# Mutating a minibinder against CDP-4-dehydro-6-deoxyglucose reductase

A phenylalanine ends the target chain shown here, offering a large aromatic ring beside a short, alanine-rich helix and several charged side chains. The target is CDP-4-dehydro-6-deoxyglucose reductase from Burkholderiales, possibly just one domain of it.

Target sequence: MKARIEPGGFDFDTEPGLTLLQSAAAAGIELPSSCRNGTCRTCISKLRAGEVRYRIEWPGVSADEKAEGWILPCVAEPLGDVTLDVPHAFSHF

Starting minibinder, 86 residues: GPDDYAARKPARVIRELSKKNQRRILRQLAKIIKNGGDVEDEEDEDHSEDALMARLMIKNMKKALKRGKRRMLKKLLKKVKKLVNQ

This is the structural model for those sequences.
Amino acid sequence: MKARIEPGGFDFDTEPGLTLLQSAAAAGIELPSSCRNGTCRTCISKLRAGEVRYRIEWPGVSADEKAEGWILPCVAEPLGDVTLDVPHAFSHF
Amino acid sequence: GPDDYAARKPARVIRELSKKNQRRILRQLAKIIKNGGDVEDEEDEDHSEDALMARLMIKNMKKALKRGKRRMLKKLLKKVKKLVNQ
Repeated sequence: MKARIEPGGFDFDTEPGLTLLQSAAAAGIELPSSCRNGTCRTCISKLRAGEVRYRIEWPGVSADEKAEGWILPCVAEPLGDVTLDVPHAFSHF
Repeated sequence: GPDDYAARKPARVIRELSKKNQRRILRQLAKIIKNGGDVEDEEDEDHSEDALMARLMIKNMKKALKRGKRRMLKKLLKKVKKLVNQ
């Protein structure tokens, strides 16, 4: 599976058993993060396309935010190909 | 330098993996640098997150070599050798 980062135009391979943050890190792509446990919302990003599931029962996004496409990549696993808006993403590779 | 700086983040990711997977990355990265990326993946029945991360990082190291990041990968190899020997 693949994830695409806009507007930077990066893409990276994802694993269904890993979070989006983990898969990005494996590709040398830096996404915003702090707590990495779904509570601080530093990683919050907009899901333009695709679907995710959460590793935790109570991720720090409201139902309204989820409906608008907001996700927490640090605890979200992709269900297929996804596209994320992350304006400040950086690639080390 | 710039290549050393670029290698720091991937090295920190590898540091968090199990020793088994750090050693796997060490072996595979050395082969990738030596053989120009045409390296067969090691068979691994481990389905842990660390094993998934290691497999994915190795795939991305092959891609990075094709993108001309050989010097950064050499710096990364040095950092991984230190991790394994700790």

Nothing here was measured; every structure and every outcome is a prediction.

At the start, the binder's third helix laid Leu52, Met53, Leu56 and Met57 against the target helix and the loop before it, while binder Asn60 hydrogen-bonded to the backbone of target Ala26. The binder's first and fourth helices reached the target's tail. Each round mutated the best design so far, called the reference.

## Round 1: E49Y and A64E

E49Y with A64E, both in helix 3, scored far below the reference and was dropped. Binder Glu49 had hydrogen-bonded to target Gln22 and formed a salt bridge with target Arg55, whereas tyrosine only lay against target Leu18 and Gln22. Binder Glu64 brought a carboxylate up to target Phe93, plausibly a poor match for a nonpolar ring. The two effects could not be separated.

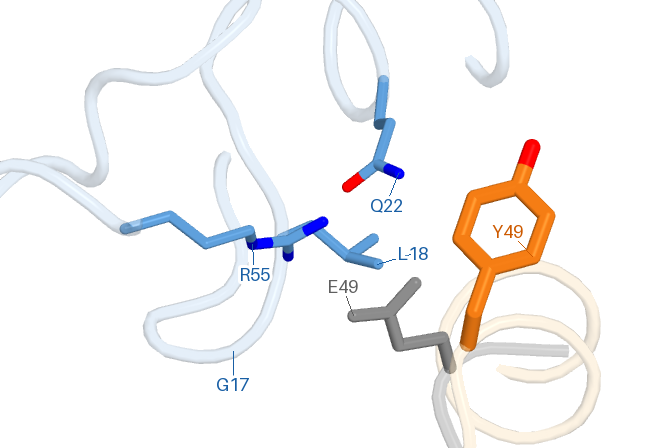
E49Y, with the old side chain in gray, the new one in orange, and target Leu18, Gln22 and Arg55 in blue. The close-ups each come from a single predicted structure, whose polar contacts are dashed; the text follows the consensus of the predictions, so the two can differ.

## Round 2: L52P and L56Q

Pairing L52P with L56Q was predicted to be severely damaging. Binder Leu52 had covered target Gly17 and Leu18, and binder Leu56 had met target Asp13, Ser23 and Ala26. The mutant could not be placed reliably on the target. Proline may have disrupted helix 3, and glutamine may have been a poor substitute for leucine's nonpolar surface.

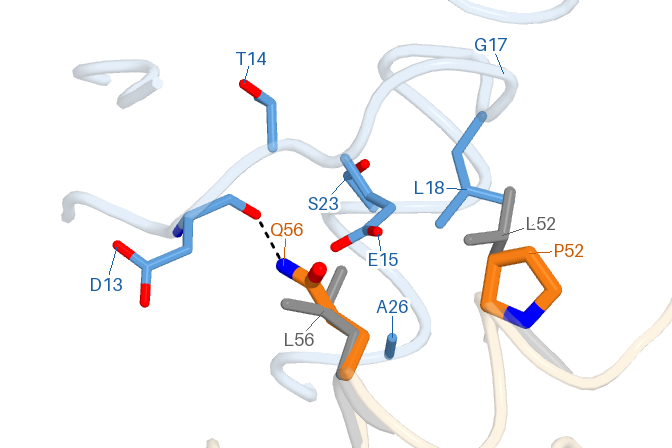
L52P and L56Q, shown with target Asp13, Gly17, Leu18, Ser23 and Ala26.

## Round 3: E16D

E16D, in helix 1, scored level with the reference and, like every tie, was not kept. Glutamate had only grazed target Arg36, so the shorter aspartate, with no lasting contact, gave up little.

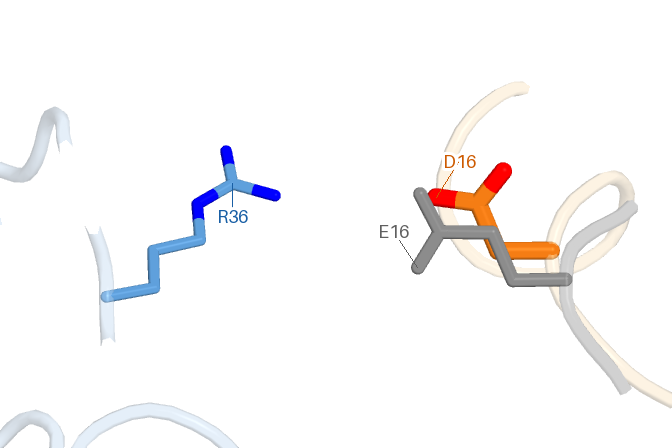
E16D, shown with target Arg36.

## Round 4: R55K

The binder's R55K, in helix 3, was predicted to be tolerated. Arginine had no settled partner on the target, while lysine formed a salt bridge with target Glu15. Ion pairs open to water often add little, which may be why no gain followed.

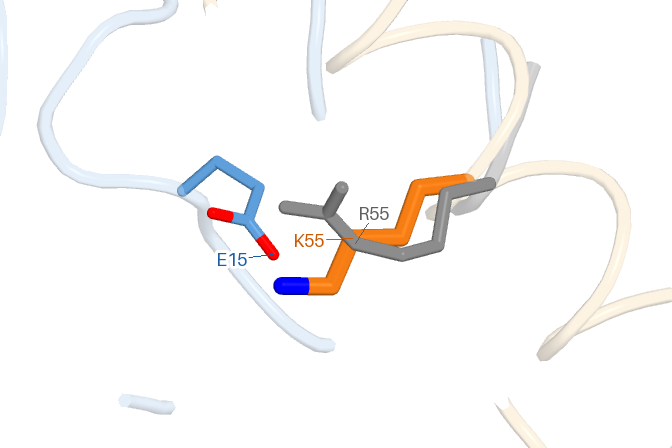
Binder mutation R55K, shown with target Glu15.

## Round 5: L56V and M57I

With L56V and M57I, the design scored below the reference. Binder Val56 still touched target Ala26 but no longer reached Asp13 or Ser23, while Ile57 preserved methionine's contact with Ala26. New contacts elsewhere, with target Arg36 and Glu15, did not make up the difference. Lost reach at position 56 was a likely cost, though two β-branched residues may also have strained helix 3.

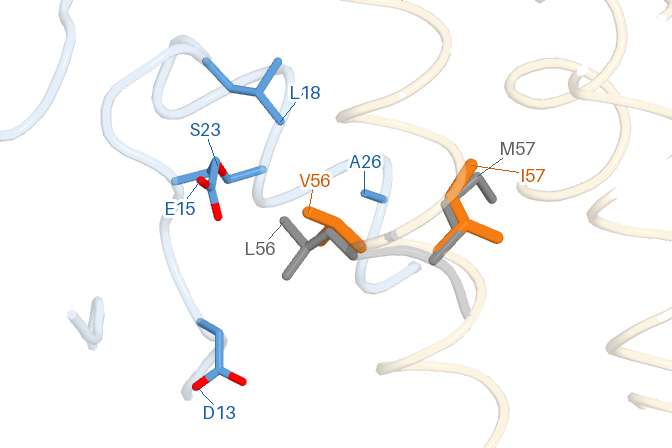
L56V and M57I, shown with target Asp13, Ser23 and Ala26.

## Round 6: K9R and A11V

K9R and A11V, in helix 1, together scored about the same as the reference. Arginine retained lysine's salt bridge with target Glu30 and its contact with target His92, as expected of another long cation. Neither residue at binder position 11 engaged the target consistently.

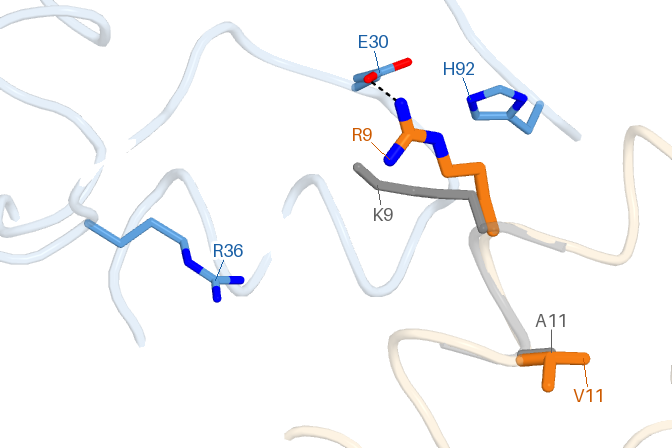
K9R and A11V, shown with target Glu30, Arg36 and His92.

## Round 7: P10Y and L65M

P10Y with L65M scored above the reference, and both were carried forward. Proline had touched only target Phe93. Tyrosine kept that contact, spread onto target Ala26 and Gly28, and hydrogen-bonded to the Ala26 backbone. Such small residues leave room for a ring to approach the main chain.

Elsewhere in helix 1, binder Tyr5 and Ala6 met target His92, and binder Glu16 paired with target Arg36, although some packing on target Asp13 and Phe93 lapsed. Position 65, in helix 3, had no stable target contact before or after, making tyrosine the likelier contributor, though it was not tested alone.

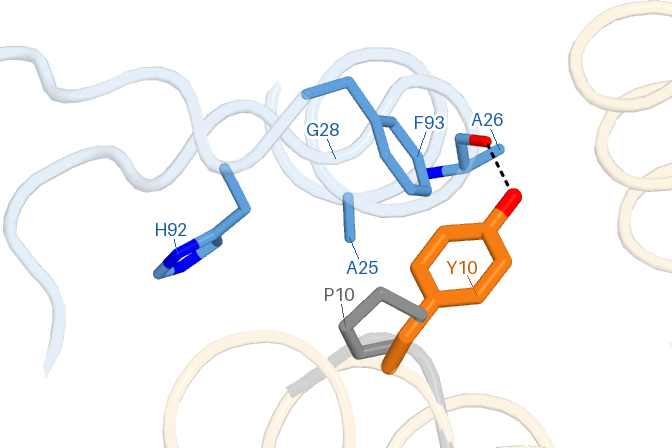
P10Y, shown with target Ala26, Gly28, His92 and Phe93.

## Round 8: L76M

L76M, in helix 4, was predicted to be neutral. Leucine and methionine both rested against target Phe93, which apparently accepted either nonpolar chain.

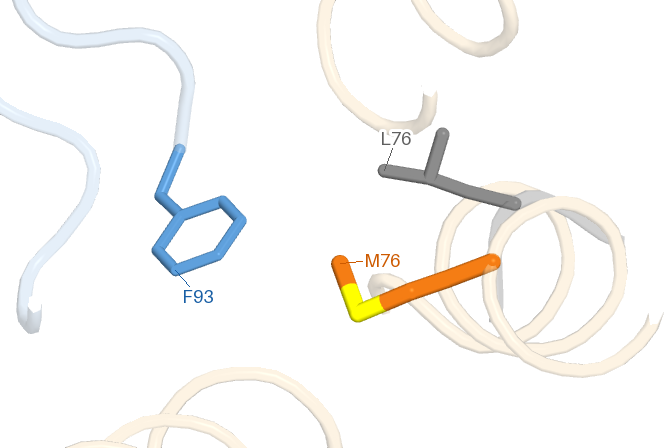
L76M and target Phe93, with the old binder laid onto the new pose.

## Round 9: V13A

The helix 1 mutation V13A scored on a par with the reference. Alanine lost valine's contact with target Ala25, but binder Met53 now touched that residue, among other small shifts. Either these compensated or valine had contributed little.

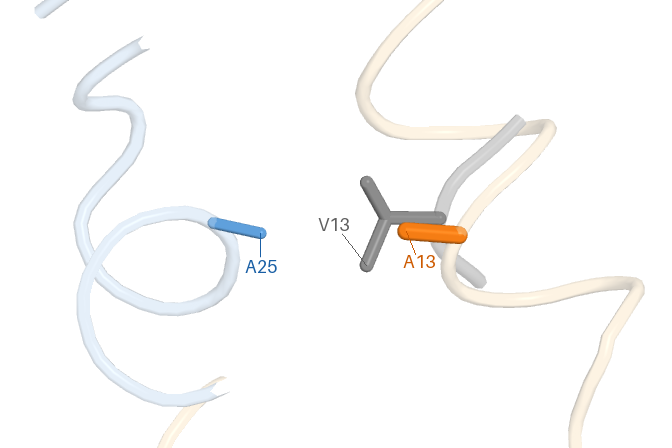
V13A, shown with target Ala25.

## Round 10: Y10R and M57I

Combining Y10R with M57I was predicted to be tolerated. Arginine gave up tyrosine's packing and its hydrogen bond to target Ala26, bonding instead to the backbone of target Ala27. Binder Ile57 again stayed on Ala26. Elsewhere, packing grew at target Asp13 and thinned at Phe93, and the salt bridge to target Arg36 opened. A ring thus seemed dispensable at position 10 if another long side chain reached the backbone.

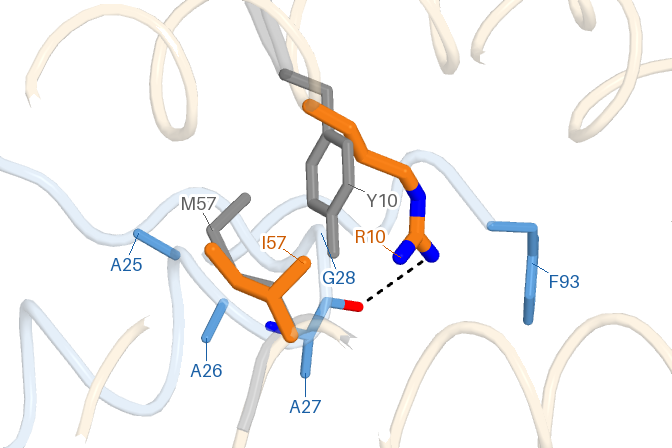
Y10R and M57I, shown with target Ala26, Ala27, Gly28 and Phe93.

## Round 11: E49W

E49W scored roughly level with the reference. Tryptophan only brushed target Leu18 and Gln22, and glutamate's hydrogen bond and salt bridge were gone. Those polar links therefore looked expendable, and their loss alone was unlikely to explain round 1.

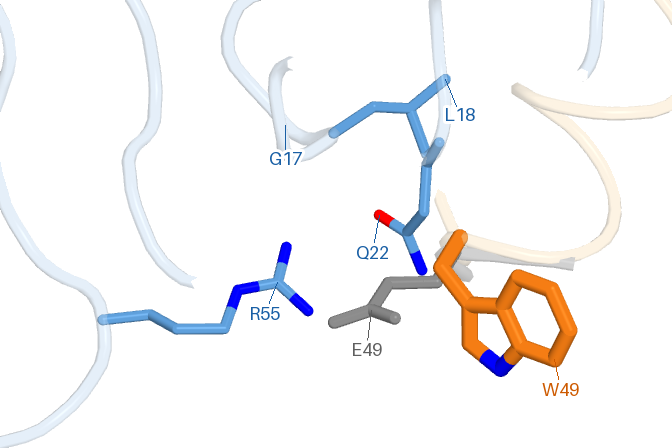
E49W, shown with target Leu18, Gln22 and Arg55.

## Round 12: E49F and L56H

The design bearing E49F and L56H scored far below the reference. Binder Phe49 leaned on target Arg55 in place of the salt bridge. Binder His56 kept leucine's contacts with target Ser23 and Ala26, added Asp13, Thr14 and Leu18, and hydrogen-bonded to the Asp13 backbone. These added contacts did not explain the fall. Since position 49 had accepted tryptophan, the cost of burying a polar imidazole was a reasonable suspect.

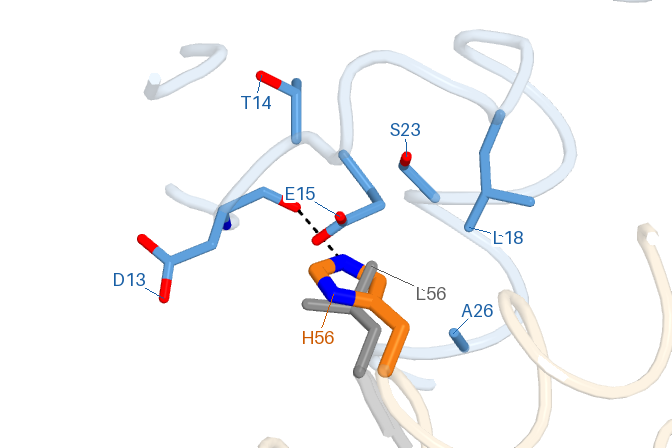
L56H, shown with target Asp13, Thr14, Leu18, Ser23 and Ala26.

## Round 13: K69L

K69L, in the loop between helices 3 and 4, was predicted to be advantageous and entered the reference. Lysine had made no persistent target contact, whereas leucine settled against target Phe93. Binder Met72 also returned to that ring, as Leu73 and Leu76 left it. The gain belonged to this single mutation, probably because it gave the ring a well-placed nonpolar neighbor.

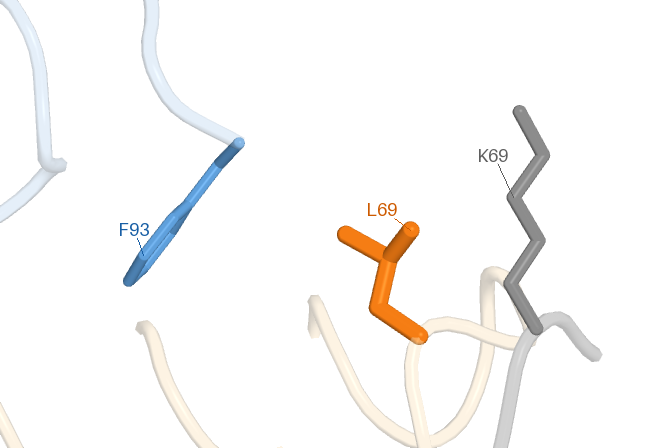
K69L, shown with target Phe93.

## Round 14: L56Y and K59N

L56Y plus K59N scored far below the reference, and no trustworthy binding pose emerged. Binder Leu56 had sat against target Asp13, Ser23 and Ala26, and binder Lys59 had formed a salt bridge with Asp13. Tyrosine may have been too bulky for that space, and asparagine lacked the charge to replace lysine.

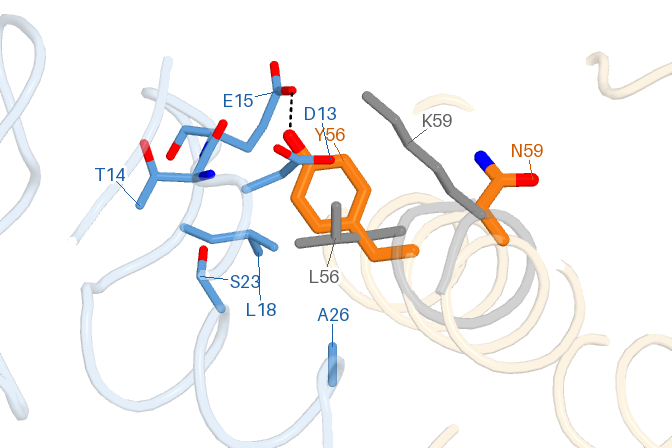
L56Y and K59N, shown with target Asp13, Ser23 and Ala26.

## Round 15: L56I and A64S

Together, L56I and A64S were predicted to be damaging. Isoleucine held target Ser23 and Ala26 but traded Asp13 for Glu15 and Ala27, and serine put a polar group by target Phe93. Binder Asn60 moved its hydrogen bond from the backbone of target Ala26 to that of Ala27, and binder Lys9 lost its salt bridge with target Glu30. Either mutation could have nudged helix 3 out of place.

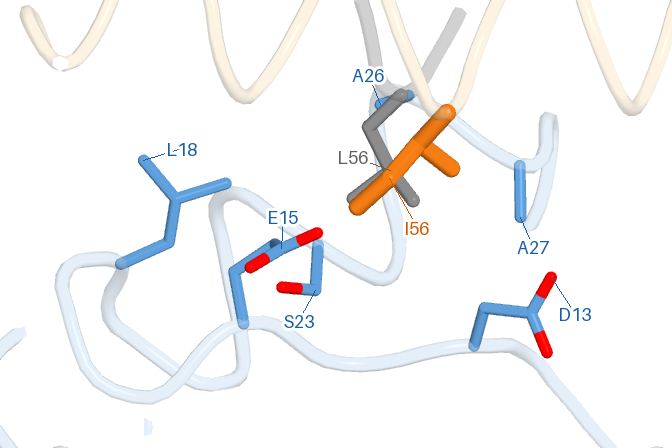
L56I, shown with target Asp13, Glu15, Ser23, Ala26 and Ala27.

## Round 16: Y10N

On its own, Y10N scored below the reference. Asparagine still touched target Phe93 but lost Ala26, Gly28 and the backbone hydrogen bond, and the salt bridge to target Glu30 also broke. Unlike tyrosine and arginine, it was probably too short to reach the end of the target helix.

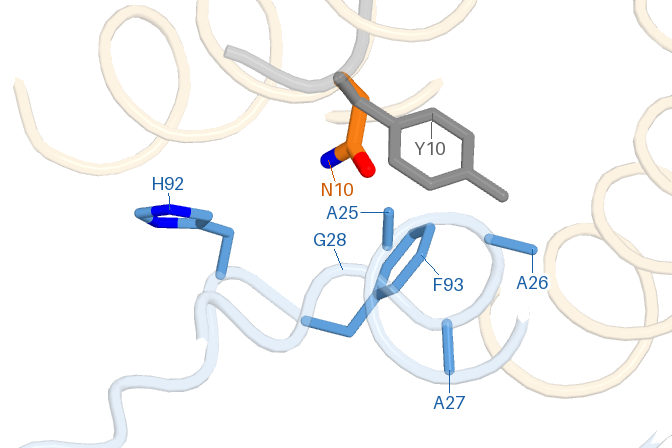
Y10N, shown with target Ala26, Gly28 and Phe93.

## Round 17: K9R and V13W

K9R with V13W scored above the reference, and both were kept. Where valine had touched only target Ala25, tryptophan spanned Leu21, Ala25 and Arg36, a mix of aliphatic and cationic surfaces that suits an indole. Binder Arg9 maintained the salt bridge with target Glu30 but lost the contact with His92. K9R had brought no gain alongside A11V in round 6, so tryptophan was the more probable source of this one.

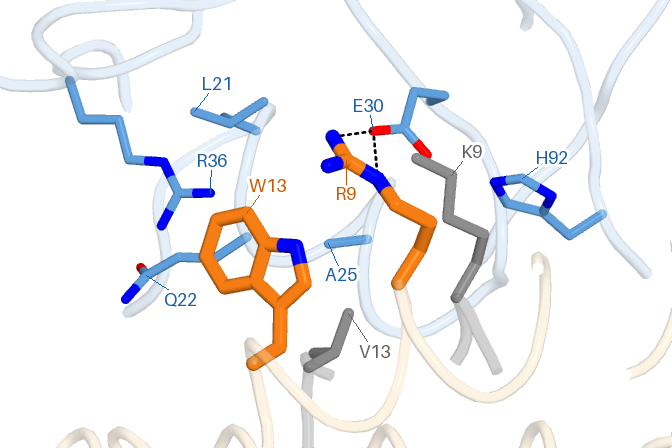
V13W and K9R, shown with target Leu21, Ala25, Glu30, Arg36 and His92.

## The final design

The best design came from round 17 and carried K9R, P10Y, V13W, L65M and K69L. It scored far above the start, with a confidently predicted interface.

Final sequence: GPDDYAARRYARWIRELSKKNQRRILRQLAKIIKNGGDVEDEEDEDHSEDALMARLMIKNMKKAMKRGLRRMLKKLLKKVKKLVNQ

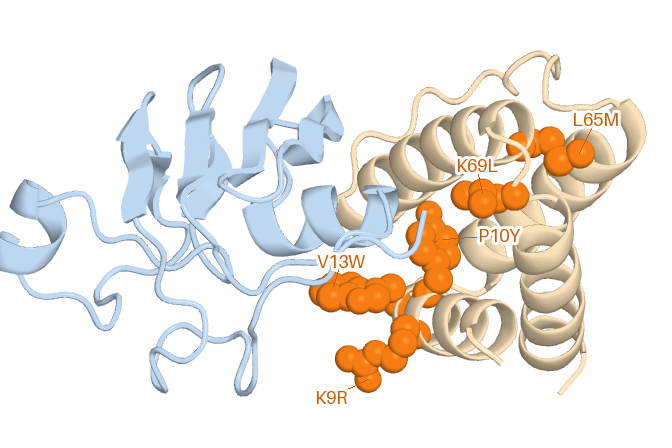
The final complex, with the target in pale blue, the binder in pale orange, and side chains that differ from the start as orange spheres.

## What this target wants from a binder

The predictions favored keeping a nonpolar face on helix 3, with binder Leu52, Met53, Leu56 and Met57 covering the target from Gly17 to Ala26. Beside it, binder Asn60 bonded to the Ala26 backbone, and binder Lys59 and Lys63 paired with target Asp13, though none of these residues was probed alone.

Around that core, they favored side chains with reach. Binder position 10 suited a long hydrogen-bond donor able to meet the target backbone, with tyrosine retained and arginine apparently acceptable. Position 13 seemed to suit a broad ring over target Leu21, Ala25 and Arg36, and position 69 a leucine against target Phe93. Either lysine or arginine at position 9 could pair with target Glu30.

The predictions argued against a short polar residue at position 10 and, less directly, against replacing binder Leu56. Smaller, β-branched, polar and aromatic substitutes for that leucine all appeared in lower-scoring designs, though always beside a second mutation. The same caveat applied to proline at position 52 and to polar residues at position 64, next to target Phe93. Gaining a salt bridge at binder position 55 or losing one at 49 made little predicted difference in itself; the gains accompanied new packing on the target helix and the terminal phenylalanine.